# Minibinder variants against an archaeal MIP18 family-like protein

The target is a MIP18 family-like domain-containing protein from Archaea.

Target sequence: MITKKDVVEALSQCKDPELDADIVNLGLIYGINVAEPGDVKITLTMTSAMCPVTSLILADAQLRLESIPNIGKVELELVWDPMWSPDMMSDEIKYRT

Starting binder sequence: SSYREFTLKIYDPNGKLIPAEPKRKGESIRDFIRRLRRFFRENGLPQFASPEAQVEYLEALLQ

Predicted starting complex, target first:
Amino acid sequence: MITKKDVVEALSQCKDPELDADIVNLGLIYGINVAEPGDVKITLTMTSAMCPVTSLILADAQLRLESIPNIGKVELELVWDPMWSPDMMSDEIKYRT
Amino acid sequence: SSYREFTLKIYDPNGKLIPAEPKRKGESIRDFIRRLRRFFRENGLPQFASPEAQVEYLEALLQ
Repeated sequence: MITKKDVVEALSQCKDPELDADIVNLGLIYGINVAEPGDVKITLTMTSAMCPVTSLILADAQLRLESIPNIGKVELELVWDPMWSPDMMSDEIKYRT
Repeated sequence: SSYREFTLKIYDPNGKLIPAEPKRKGESIRDFIRRLRRFFRENGLPQFASPEAQVEYLEALLQ
């Protein structure tokens, strides 16, 4: 059985190399839906529409999600509403200045 | 599809869905980036910079 935790763990391995943080802690994951028998829908965004690593993050996320054992159908959506802001980062990385 | 049925949906900043082709089996990350940049250009999506150094980083990490 695929759980939301399994998906979060996989996505936590996807890093934005310019910000030195994973896309989950950056707050780029807007939604995760898991349905039987292991179908997954992920809604994510980027830090800006002109983010230079957009295609790298999309490729990384795809490969990580496809590697989850017993994964079913996967839908990955790139959205811009709501617009990302630094307030969406997890406390772990938000206060490390 | 030949993979676990992976669907990639890219919305433009106005919320319009523009279906994209996900990374294919056997397609290098460099080729996918090139193809996706062309897809963005052809569909009027915001252009992202060429991430050449980031491509080498990701290819080393995933290959």

All structures and binding changes described here are computed predictions, not measurements.

## 1. I10L

I10L decreases predicted affinity relative to the starting binder, which remains the parent sequence. Either side chain rests against target L78 from the binder's first strand. Elsewhere, target S55 trades binder I33 for F40, and binder P46 leaves target A49. Moving the side chain's branch point may disturb the surrounding packing.

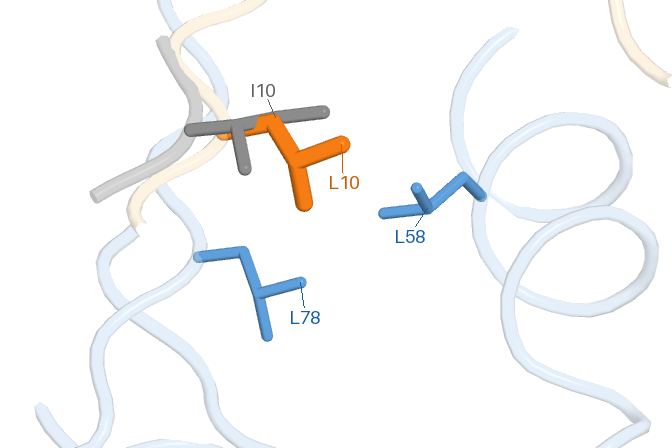
I10L near target L58 and L78, with the old side chain gray, the new one orange and target residues blue. The close-ups each come from a single predicted structure, whose polar contacts are dashed; the text counts only contacts that most of the models share.

## 2. K9R+R37S+A53R

K9R+R37S+A53R leaves predicted affinity about the same and is not kept. On the strand, arginine reproduces lysine's salt bridge to target E75. Binder S37, in the first helix, adds a hydrogen bond to target S55, while position 53, in the second, still has no lasting target contact. An extra hydrogen bond need not mean a net gain.

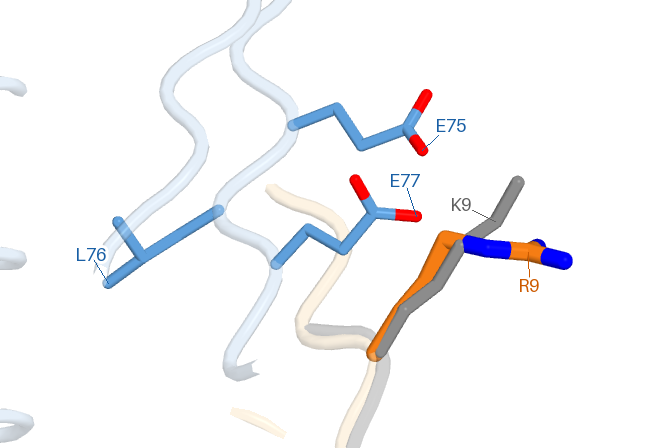
K9R beside target E75, L76 and E77.

## 3. E5N+P13L+K23R

The calculation disfavors E5N+P13L+K23R, so the parent sequence stands. Binder strand position 5 and loop position 23 keep their backbone hydrogen bonds to target V74 and Q62, respectively. Binder loop residue L13 touches target A49 as well as W80, while binder F48 loses target S55. These small differences do not identify a cause.

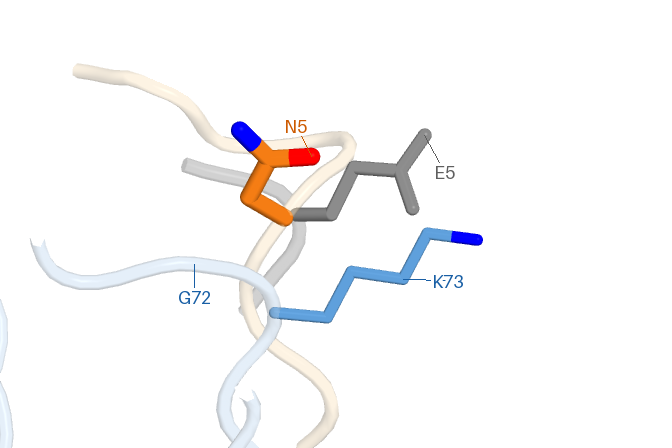
E5N beside target G72 and K73.

## 4. F40L+P46Q+L58V

Predicted affinity increases with F40L+P46Q+L58V, which becomes the parent sequence. The binder settles into a shifted position. Where its loop residue P46 touched target A49, Q46 hydrogen-bonds to the backbone of target P52 and S55 and to the S55 side chain. In the first helix, binder L40 meets target S55 as well as T54. In the second, V58 gives up target D60 and only grazes target L56.

Glutamine's amide can satisfy exposed polar groups that proline's ring cannot, a plausible source of the gain, although no edit is tested alone.

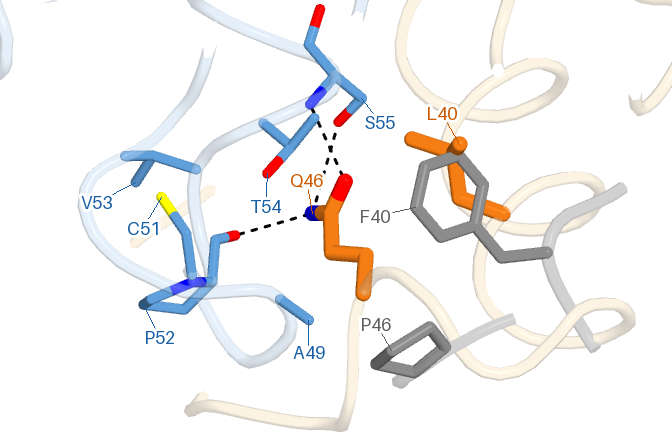
P46Q and F40L near target A49, P52, T54 and S55, with the old binder laid onto the new pose.

## 5. L8F

L8F makes little difference to predicted affinity and is not adopted. The larger strand residue keeps target L76 and also reaches target L58, but binder K9 loses its salt bridge to target E75 and binder Y11 its hydrogen bond to target E77. The nonpolar gains and polar losses may cancel.

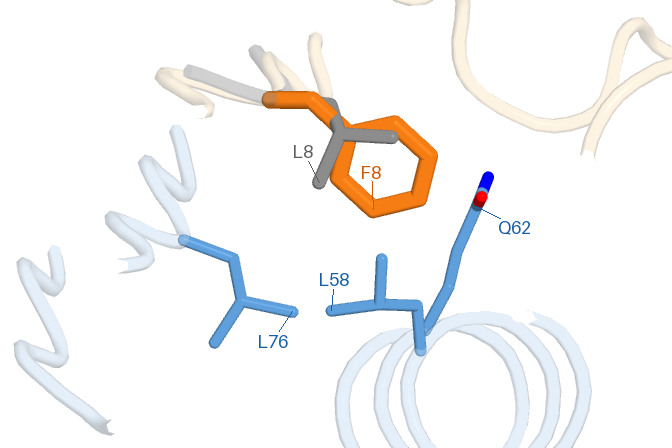
L8F among target L58, Q62 and L76.

## 6. L36Y+L45V+V58M

L36Y+L45V+V58M is strongly disfavored by the calculation and is dropped. The variant cannot be placed reliably on the target, so its contacts are unknown. In the parent sequence, first-helix residue L36 lies against target S55 and L58, while binder L45 and V58 make only glancing contacts. Tyrosine may be too bulky or polar at 36, but the other edits could contribute.

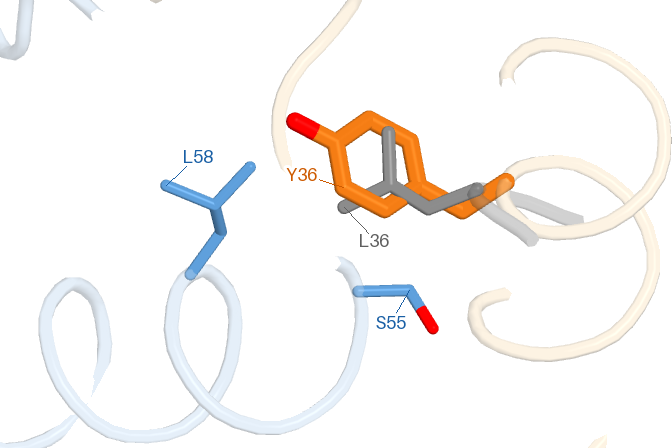
L36Y beside target S55 and L58.

## 7. I29A+I33T+Q46R

I29A+I33T+Q46R is expected to hurt binding and is not kept. Both shortened first-helix residues lose target A59: binder A29 just brushes target L63, and binder T33 sits against target S55 and L56. In the loop, R46 touches target M50 but lacks glutamine's hydrogen bonds to target P52 and S55. Thinner hydrophobic packing, the missing bonds or both could be responsible.

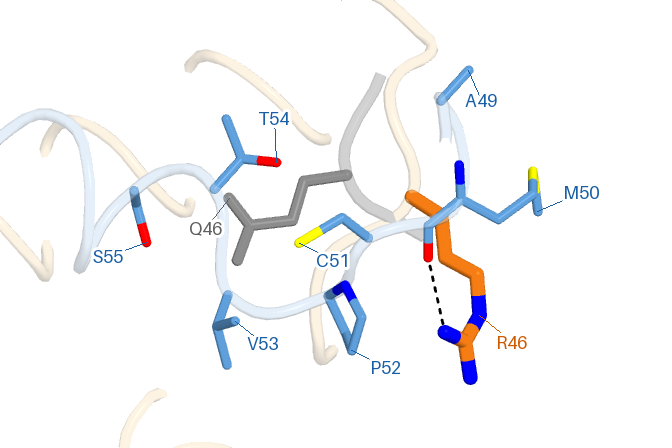
Q46R beside the target stretch from A49 to S55.

## 8. F6H+Y11L+Q46F

With F6H+Y11L+Q46F, predicted affinity decreases sharply, and the parent sequence is retained. No dependable bound arrangement emerges, leaving only the old contacts as a guide. Binder F6 nestles among target Q62, L65, E66, V74 and L76, a partly hydrophobic site that histidine may suit poorly. Leucine cannot replace the Y11 side-chain hydrogen bond to target E77, nor phenylalanine those of binder Q46. The three effects cannot be separated.

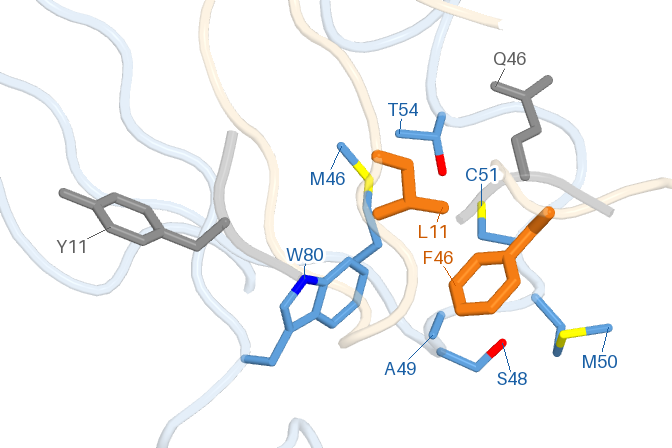
Q46F and Y11L near target A49, M50, T54 and W80, with the variant laid onto the earlier design's pose.

## 9. L61R

The calculation is about neutral on L61R, which is not carried forward. This second-helix residue leaves target D60 for target T47 and W84, so the new positive charge does not pair with the aspartate. Binder Q46 meanwhile loses target P52 and T54, perhaps offsetting the new contacts.

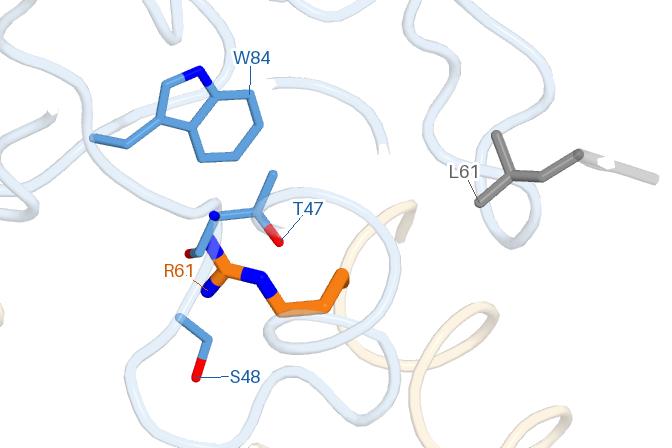
L61R near target T47, S48 and W84, with the old binder laid onto the new pose.

## 10. P13M+L45W

P13M+L45W decreases predicted affinity and is set aside. Both enlarged loop residues lie against target W80, and binder M13 adds target A49 and M83. However, binder Q46 gains target M50 at the expense of P52 and T54, including a hydrogen bond to the P52 backbone. Extra bulk here may push the binder loop out of a better arrangement.

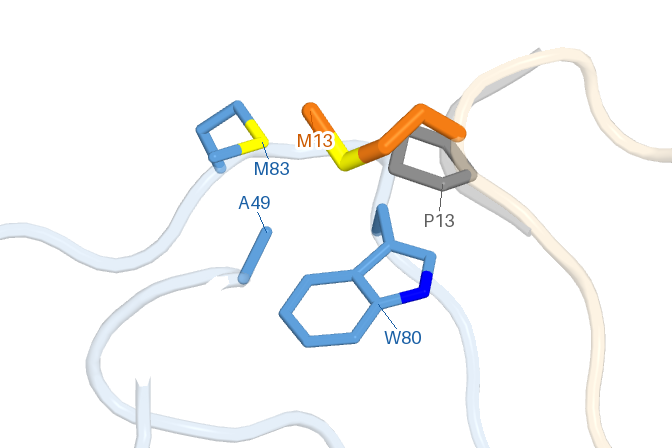
P13M near target A49, W80 and M83.

## 11. I33H

I33H is expected to hurt binding greatly, so isoleucine stays. From the first helix, it covers target L56 and A59, whereas histidine abandons both and hydrogen-bonds to target S55. Binder K23, A49 and Y57 also lose contacts. This single edit suggests that position 33 needs an aliphatic side chain, consistent with the disfavored variant containing I33T.

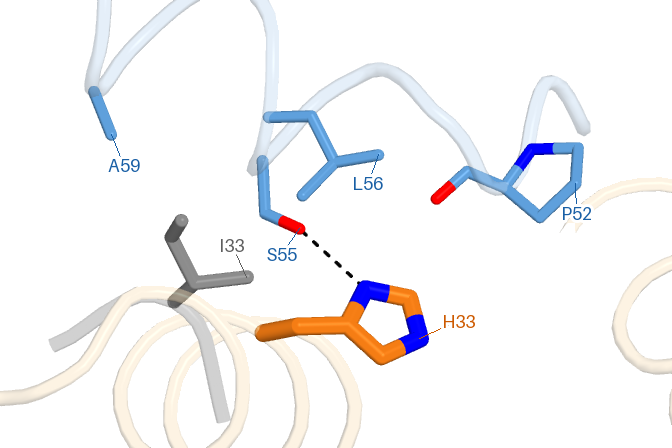
I33H among target P52, S55, L56 and A59.

## 12. K9R+Q47G

K9R+Q47G is favored by the calculation and becomes the parent sequence. Binder R9 preserves lysine's strand contacts. In the loop, Q47 merely touched target M50, but G47 forms backbone hydrogen bonds with target M50 and C51, and binder Q46 adds one with target A49.

Glycine's flexibility may let the two backbones approach and pair. K9R also appears in neutral variant 2, which hints that Q47G matters more, but neither edit is isolated.

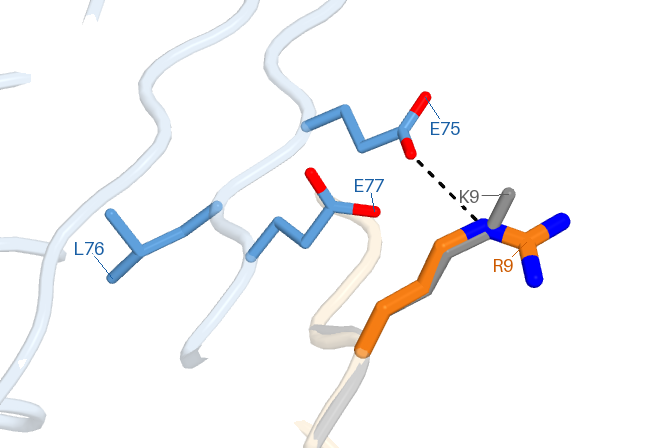
K9R alongside target E75, L76 and E77.

## 13. L61I

Predicted affinity is essentially unchanged by L61I, and leucine is retained. Isoleucine keeps the second helix in contact with target D60 and adds target L56. Together with L61R, this suggests that binder position 61 is tolerant.

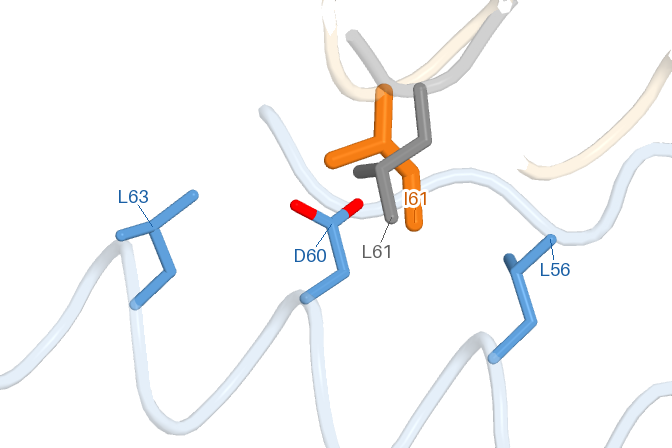
L61I near target L56, D60 and L63.

## 14. E5N

E5N is expected neither to help nor to hurt, and is not kept. Either strand residue bonds to target V74 through its backbone, which needs no particular side chain. The loss in variant 3 therefore more likely involves P13L or K23R, though the parent sequence differs.

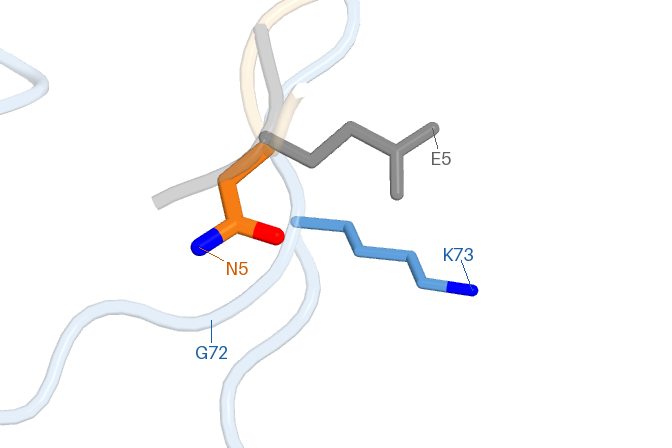
E5N next to target G72 and K73.

## 15. L40M

The calculation strongly disfavors L40M, and the parent sequence stands. Methionine still reaches target T54 and S55 from the first helix, but binder Q46 loses its backbone bond to target A49 and its contacts with target P52 and T54. Gains along the strand do not compensate. Both leucine and the original phenylalanine branch at the gamma carbon; long, unbranched methionine may support the neighboring loop poorly.

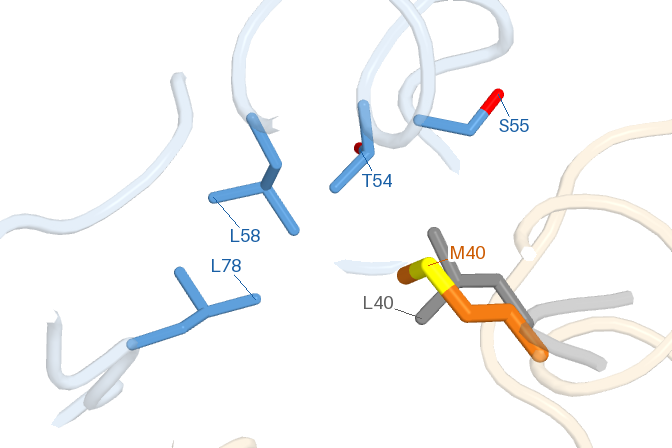
L40M near target T54, S55, L58 and L78.

## 16. A49L

A49L increases predicted affinity and joins the parent sequence. In the binder loop, alanine scarcely reaches target P52, while leucine covers both P52 and V53. Binder L61 also gains target L56. The larger side chain probably helps by burying a nonpolar patch that alanine leaves open.

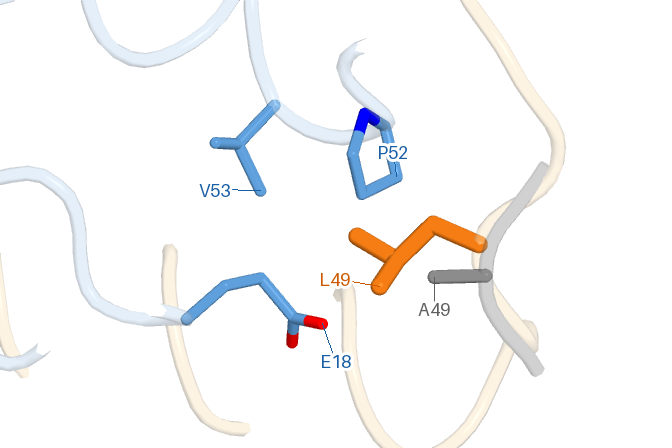
Binder A49L beside target E18, P52 and V53.

## 17. R9Q+L49K

R9Q+L49K brings a large decrease in predicted affinity and is dropped. Binder Q9 keeps the strand's backbone bonds but loses side-chain contact with target E75 and E77, including the E75 salt bridge. In the loop, K49 gains a salt bridge to target E18 but leaves target V53, and binder Y57 loses its hydrogen bond to that glutamate and its contact with that valine. Either edit could be costly, and the new charge pair does not rescue the variant.

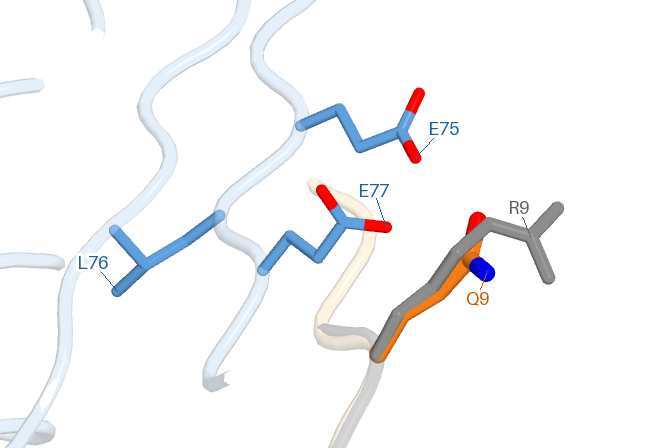
R9Q beside target E75, L76 and E77.

## Final design

The best design is variant 16, carrying K9R+F40L+P46Q+Q47G+A49L+L58V. The calculation favors it by a wide margin over the starting binder and models its interface with confidence.

Final sequence: SSYREFTLRIYDPNGKLIPAEPKRKGESIRDFIRRLRRFLRENGLQGFLSPEAQVEYVEALLQ

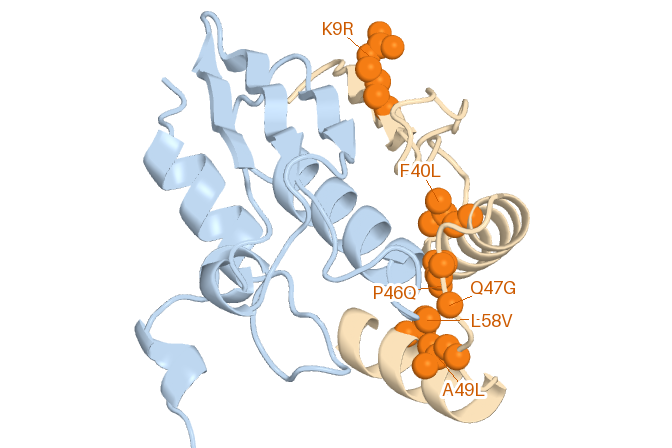
The final complex, with the target pale blue, the binder pale orange and side chains that differ from the start as orange spheres.

## What the target wants from a binder

The predictions favor a binder strand that pairs its backbone with target V74, L76 and L78. Along it, they support lysine or arginine at position 9, facing target E75 and E77. Aromatic binder residues F6 and Y11 appear worth keeping, although they are only changed in combination.

On the binder's first helix, the favored design places aliphatic I29, I33, L36 and L40 against the target helix from T54 to L63. The evidence is clearest at 33 and 40, where histidine and methionine, respectively, are each expected to hurt greatly.

In the following binder loop, the predictions favor glutamine at 46 for hydrogen bonds to target P52 and S55, glycine at 47 for backbone pairing with target M50 and C51, and leucine at 49 to cover target P52 and V53. Binder positions 5 and 61 tolerate the replacements tried. The calculations argue against enlarging binder positions 13 and 45 together, and against trading hydrophobic packing for a lone hydrogen bond or salt bridge.